The target is sarcosine oxidase subunit gamma from Rhodobacterales, possibly a single domain of it.

Target sequence: MTDLIPTTAFGTTTARTATHGALSMAEDVTTALASVALRRGADVPVPLGLPLPGPGGWAGADGAMAVCMGPDQWLILGADGAGGDFAADIAAAAPDCSVTEQTDGWVILDIRSKDDADGAPMAELLTRLVNLDPATLAPGRATRSQTGHLGIIALRLAPDRLLLLGLRSAAESLWQHLDGTLRRLAVPR

Starting nanobody, numbered sequentially: DVQLVESGGGLVQPGGSLRLSCAYSGSTRTIVFMDWYRQAPGKERELVAGIGVLRIFSADSTNYADSVKGRFTISRDSAKNTVYLQMNSLKPEDTAVYYCNAIRFNGGDTYNYWGQGTQVTVSS

Computed backbone of the complex, before any changes:
Amino acid sequence: MTDLIPTTAFGTTTARTATHGALSMAEDVTTALASVALRRGADVPVPLGLPLPGPGGWAGADGAMAVCMGPDQWLILGADGAGGDFAADIAAAAPDCSVTEQTDGWVILDIRSKDDADGAPMAELLTRLVNLDPATLAPGRATRSQTGHLGIIALRLAPDRLLLLGLRSAAESLWQHLDGTLRRLAVPR
Amino acid sequence: DVQLVESGGGLVQPGGSLRLSCAYSGSTRTIVFMDWYRQAPGKERELVAGIGVLRIFSADSTNYADSVKGRFTISRDSAKNTVYLQMNSLKPEDTAVYYCNAIRFNGGDTYNYWGQGTQVTVSS
Repeated sequence: MTDLIPTTAFGTTTARTATHGALSMAEDVTTALASVALRRGADVPVPLGLPLPGPGGWAGADGAMAVCMGPDQWLILGADGAGGDFAADIAAAAPDCSVTEQTDGWVILDIRSKDDADGAPMAELLTRLVNLDPATLAPGRATRSQTGHLGIIALRLAPDRLLLLGLRSAAESLWQHLDGTLRRLAVPR
Repeated sequence: DVQLVESGGGLVQPGGSLRLSCAYSGSTRTIVFMDWYRQAPGKERELVAGIGVLRIFSADSTNYADSVKGRFTISRDSAKNTVYLQMNSLKPEDTAVYYCNAIRFNGGDTYNYWGQGTQVTVSS
């Protein structure tokens, strides 16, 4: 293949961004994804030195993160891996697992709140996006959920930072829903 | 399994500056955040500044308490496994023991690691 210019989830060559008051959202186009599923009788691997977490949270090591997708199934995220063969790298460290390249199946949206040490604007955003117990998405937590009838995986990276993974086929609908929510939160009432 | 050593504290006059260092070692690959806390006599320990150290976050994710914003700067040198707190325009109310804290997450559990602290005294 000769595709030397990666295409974003929105069919462009530059990552989409939006800012509304203190909240911003950007497409992450550099992070790679791979899924790992245990084959029968396999031990849980430690790919890239990353212990794989149980449900409800994420774990990270260096430039990698993982979230539990279900019994014996994980999604692995690798920083700056989108231009390479990330699944092959994971498979080399997880030889008894089914490892599948996932990068082109997802849109990754990075939402940040400026100057927010306590996470209050982010917590308010979350109350508008998902119907969750607040403790479900404290920093360090991760969960599958829905926003605007669109399936997502939400990872609370920090009080002021939220990562949302959605299906790439729904990227425009997800973006418009999130952008509208951010815009409404930026308007004083 | 994470060790933190603070240094750089001392006595300084109001308006002066100090730079604190926190060297971290051990099982460092899973550290997500490094924070500075402080505790003045008779007061609760309070967050001063934090920085994201996990590479997937990018190295410039910082936050500050309102009381120090614009005067203190947190930074890190990943090659030296060290986090710094540059403290400028110091005030007597900045007098406290300053603690380095490392945070690791695993499956929704939070693990905190603390240094022994370094004294900062701002007095004329």

All structures and binding outcomes here are computed predictions, not measurements.

## Variant 1: I56S/F57S/F105Y

Q: The binder's I56 touches target G63, M65, L77 and A79, its F57 meets W58, L157 and R161, and its F105 meets W58, P139 and G140. Is I56S/F57S/F105Y predicted to improve binding, or is it a liability?

A: It's a major liability, with no reliable pose. Two serines probably remove too much hydrophobic surface, though no replacement is tested alone.

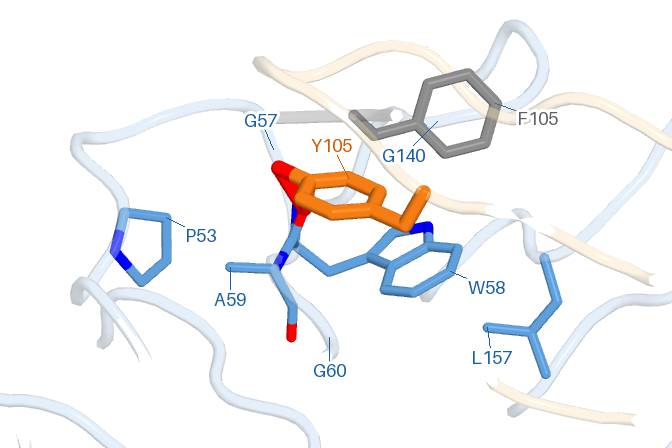
F105Y near target W58 and G140, with old side chains gray, new ones orange and target residues blue throughout. In every panel, a dashed line is a polar contact in that particular model; a bond that most other predictions lack is treated as absent in the text.

## Variant 2: I56Q

Q: Changing only that CDR2 isoleucine, is I56Q predicted to bind less well than the starting design?

A: No, better, and it becomes the working design. Glutamine hydrogen-bonds to the target backbone at A61, G63 and A64, which likely outweighs the lost hydrophobic contacts.

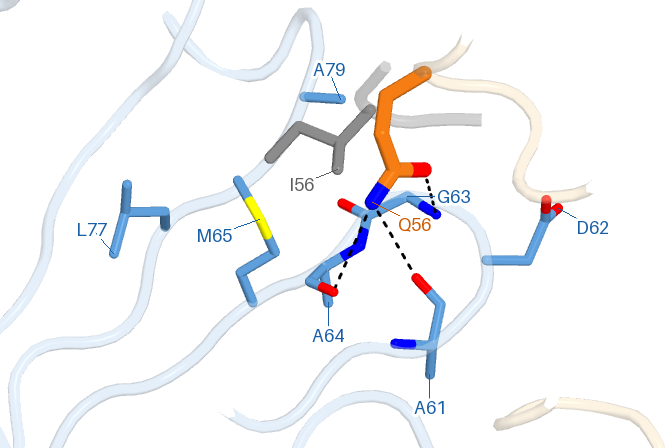
I56Q beside target A61, G63 and A64.

## Variant 3: T30L/G52L/G108P

Q: Binder T30 grazes target P51, G60 and A61, G52 has no lasting contact, and G108 makes a backbone hydrogen bond to R141. Is T30L/G52L/G108P predicted to outperform the working design?

A: Yes, and all three carry forward. L30 settles against target P51 and A61, L52 skims L157, and P108 rests on G54. Added nonpolar contact and a stiffer CDR3 may help, but the credit can't be divided.

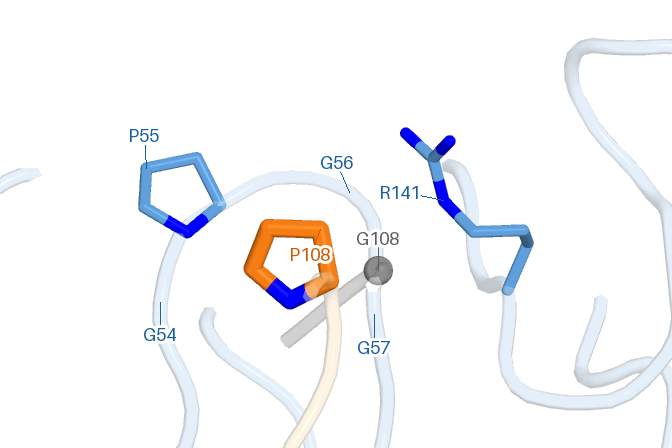
G108P near target G54 and R141.

## Variant 4: F57R

Q: Binder F57 now lies against target M65, L157 and R161. Does F57R help or hurt predicted binding?

A: It hurts badly, leaving no credible pose. Arginine probably suits this largely hydrophobic patch poorly, especially beside the target's positive R161.

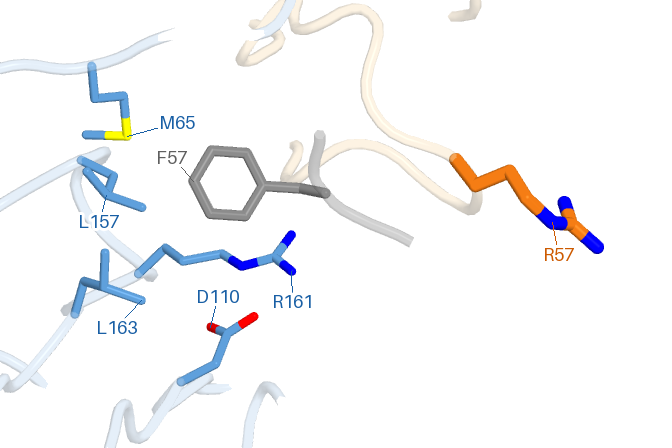
F57R, overlaid on the working design's pose, near target M65, L157 and R161.

## Variant 5: R55K

Q: Binder R55 forms salt bridges with target D62 and D80. Is R55K expected to bind less well than the working design?

A: No, it binds better in the model and is kept. Lysine lies against D62 and hydrogen-bonds to it through the backbone. Both salt bridges disappear, so the contacts don't readily explain the gain.

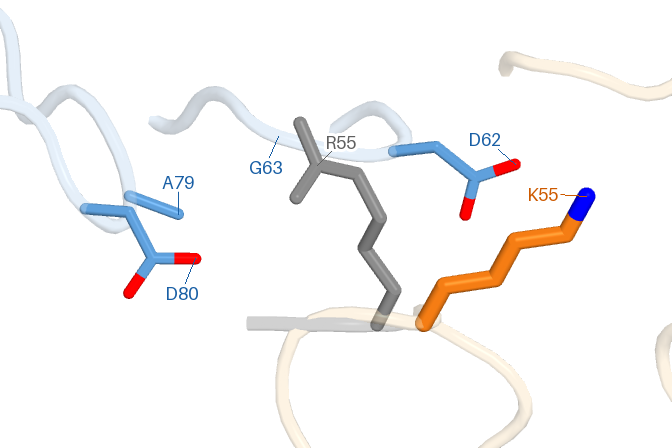
R55K near target D62 and D80.

## Variant 6: R29Y/V32L/L54I

Q: Binder R29 hydrogen-bonds to the backbone of target L48 and D62. V32 touches target W58 and G60, and L54 touches W58 and A61. Does R29Y/V32L/L54I outperform the working design in predicted binding?

A: No, it falls far behind, with no dependable pose. Losing arginine's hydrogen bonds or reshaping the packing around W58 could be responsible.

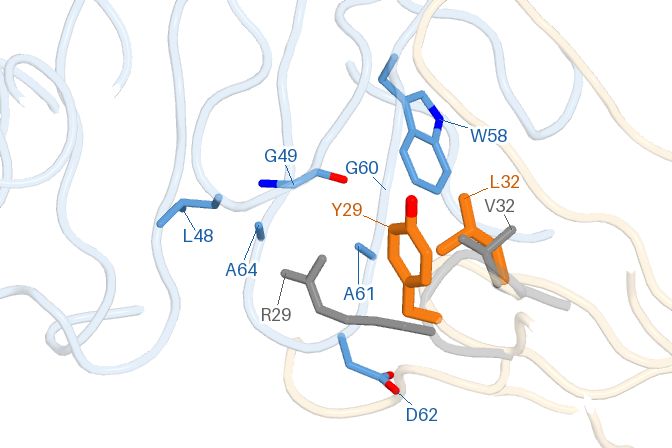
R29Y and V32L, overlaid on the working design's pose, near target L48, W58 and D62.

## Variant 7: P108T

Q: Binder P108 sits against target G54 and R141. Is P108T a predicted improvement or a liability?

A: It's a large liability. Threonine only brushes G54, and binder F105 loses target W58 and P139. Proline may hold CDR3 in a shape that supports those neighboring contacts.

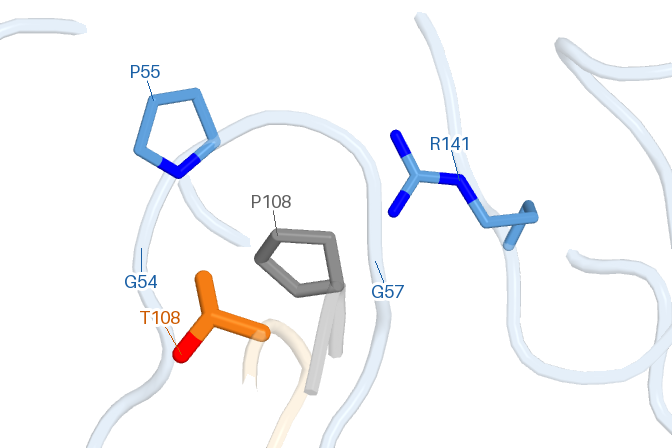
P108T near target G54 and R141.

## Variant 8: L30I

Q: Binder L30 contacts target P51 and A61. Is L30I modelled to bind less well than the working design?

A: No, about as well, and leucine stays. Isoleucine just grazes G60 and A61, while binder K55 and D60 gain salt bridges to target D62 and R112, perhaps offsetting the looser fit.

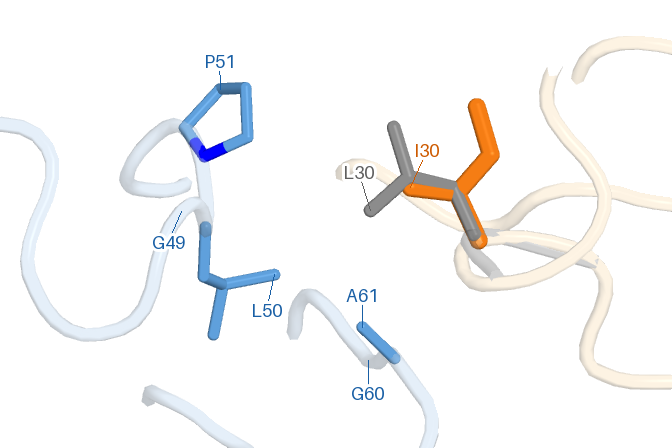
L30I near target P51, G60 and A61.

## Variant 9: R29Y/A59S/G107R

Q: Binder R29 holds target L48 and D62, A59 makes a backbone hydrogen bond to R161, and G107 pairs backbone to backbone with G54 and W58. Is R29Y/A59S/G107R expected to outperform the working design?

A: No, it does far worse and has no convincing pose. R29Y is again a suspect, but glycine's close backbone pairing may also leave no room for arginine.

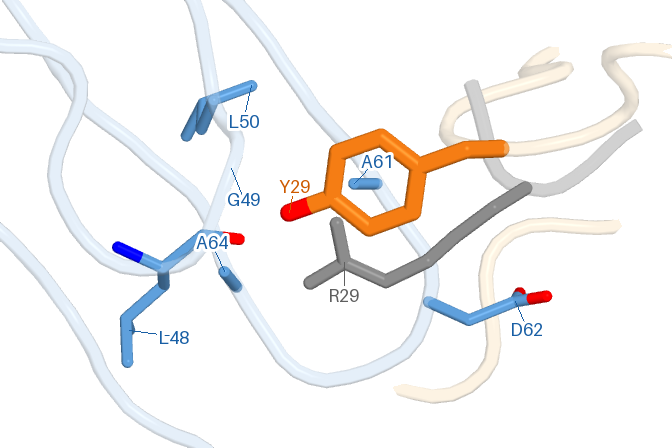
R29Y, overlaid on the working design's pose, near target L48 and D62.

## Variant 10: T28I

Q: Binder T28, in CDR1, makes no consistent target contact. Does T28I improve predicted binding or harm it?

A: Neither; it's roughly neutral and isn't kept. Isoleucine also stays clear of the target, which probably explains the indifference.

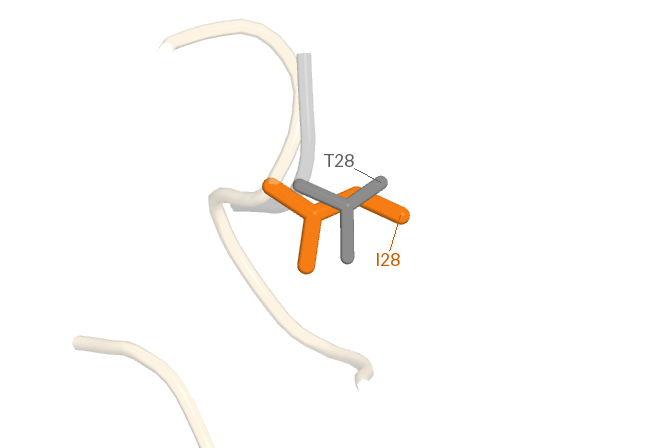
T28I, with no target residue close enough to draw.

## Variant 11: Q56L

Q: Binder Q56 currently hydrogen-bonds to the backbone of target A61 and G63. Is Q56L predicted to bind less well than the working design?

A: Yes, less well. Leucine touches target A64, L77, G78 and A79, but its side chain cannot hydrogen-bond. As with the original isoleucine, hydrophobic contact seems a poor substitute for glutamine's amide.

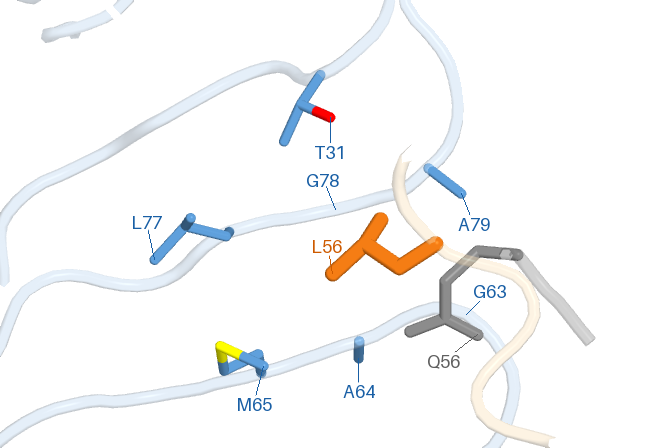
Q56L near target A64, L77 and A79.

## Variant 12: V53Y

Q: Binder V53 only skims target D62. Does V53Y beat the working design at modelled binding?

A: No, it underperforms by a wide margin. Tyrosine gets no better grip on D62, while binder L30 and L54 lose target A61 and K55 loses its hydrogen bond to D62. The bulky ring may displace its neighbors.

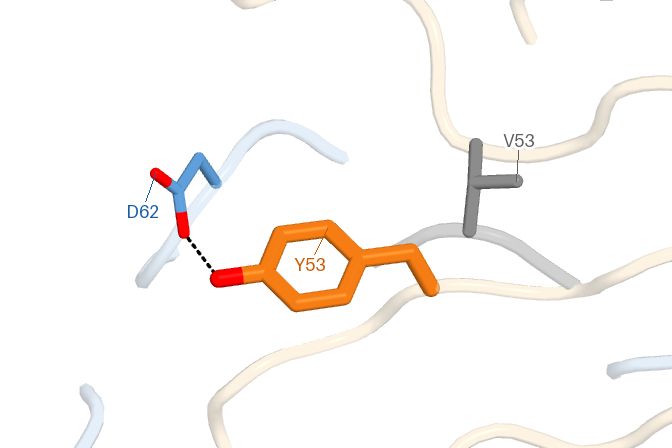
V53Y beside target D62.

## Variant 13: F105Q

Q: Binder F105 rests against target W58, P139 and G140. Is F105Q expected to help binding or hinder it?

A: It hinders. Glutamine keeps W58 and G140 and adds a backbone hydrogen bond with target G60, but loses P139. Binder G107 also loses its bond to target G54. An aromatic ring likely covers this nonpolar surface better.

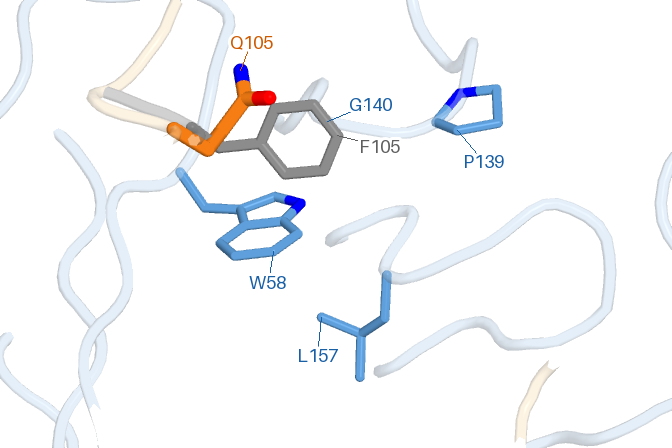
F105Q near target W58, P139 and G140.

## Variant 14: Q56Y/R104K/F105Y

Q: Binder Q56 bonds to target A61 and G63, R104 grazes P51, and F105 covers W58, P139 and G140. Is Q56Y/R104K/F105Y predicted to bind less well than the working design?

A: Yes, much less well. Y105 keeps phenylalanine's contacts, and K104 makes no stable ones. Y56 spreads toward target M65 and L77 and hydrogen-bonds to T31, but gives up glutamine's backbone partners, a plausible though unisolated cause.

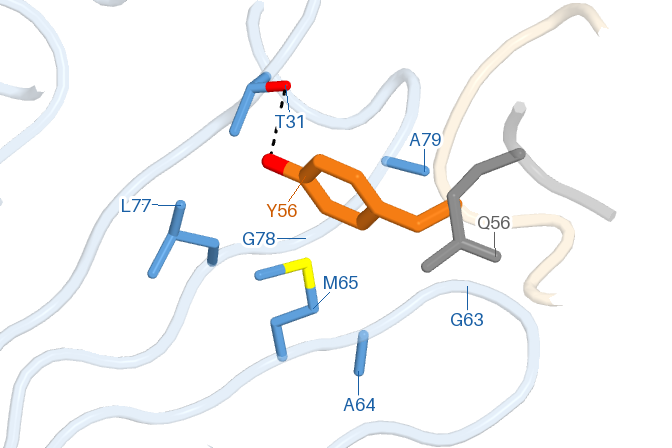
Q56Y near target T31, M65 and L77.

## Variant 15: V32N/L52D/P108N

Q: Binder V32 contacts target W58 and G60, L52 skims L157 and R161, and P108 meets G54 and R141. Is V32N/L52D/P108N computed to outperform the working design?

A: No, it does far worse. N32 and N108 hydrogen-bond to the backbone of target G60 and P55, respectively, and D52 forms a salt bridge with R161. Yet binder L30, K55 and Q56 lose contacts at target A61 and D62, suggesting that the new bonds disturb the existing fit.

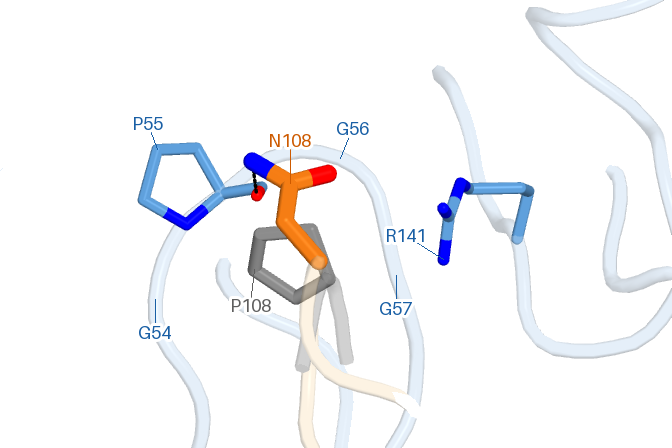
P108N near target G54, P55 and R141.

## What this target wants

The best design is variant 5, which carries T30L/G52L/R55K/I56Q/G108P and is predicted to bind far better than the start.

Final sequence: DVQLVESGGGLVQPGGSLRLSCAYSGSTRLIVFMDWYRQAPGKERELVAGILVLKQFSADSTNYADSVKGRFTISRDSAKNTVYLQMNSLKPEDTAVYYCNAIRFNGPDTYNYWGQGTQVTVSS

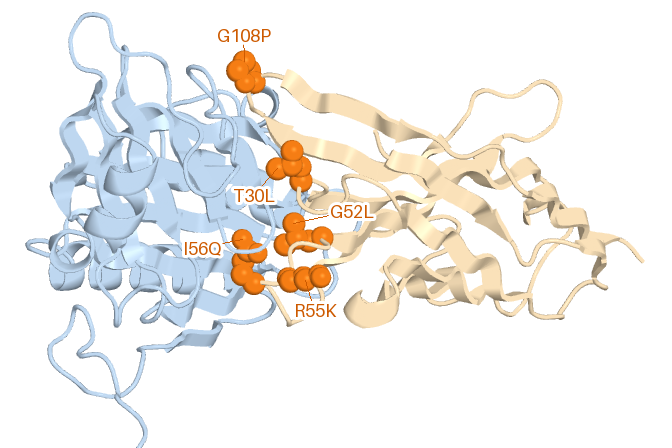
The final complex, with the target pale blue, the binder pale orange and changed side chains as orange spheres.

The predictions favor hydrogen bonds to the target's backbone around A61 to G63, flanked by nonpolar contacts. On the binder, that means glutamine at 56, lysine at 55, phenylalanine at 57 against target M65 and L157, and phenylalanine at 105 against W58 and P139. Proline suits 108, and either leucine or isoleucine serves at 30. Binder R29, V32, L54 and G107 also carry the interface and look worth keeping, although they are only replaced in combinations.

The predictions disfavor arginine at 57, a bulky ring at 53, hydrophobic residues at 56, glutamine at 105 and threonine at 108. Extra polar bonds appear to be a poor trade when they unsettle the contacts already in place.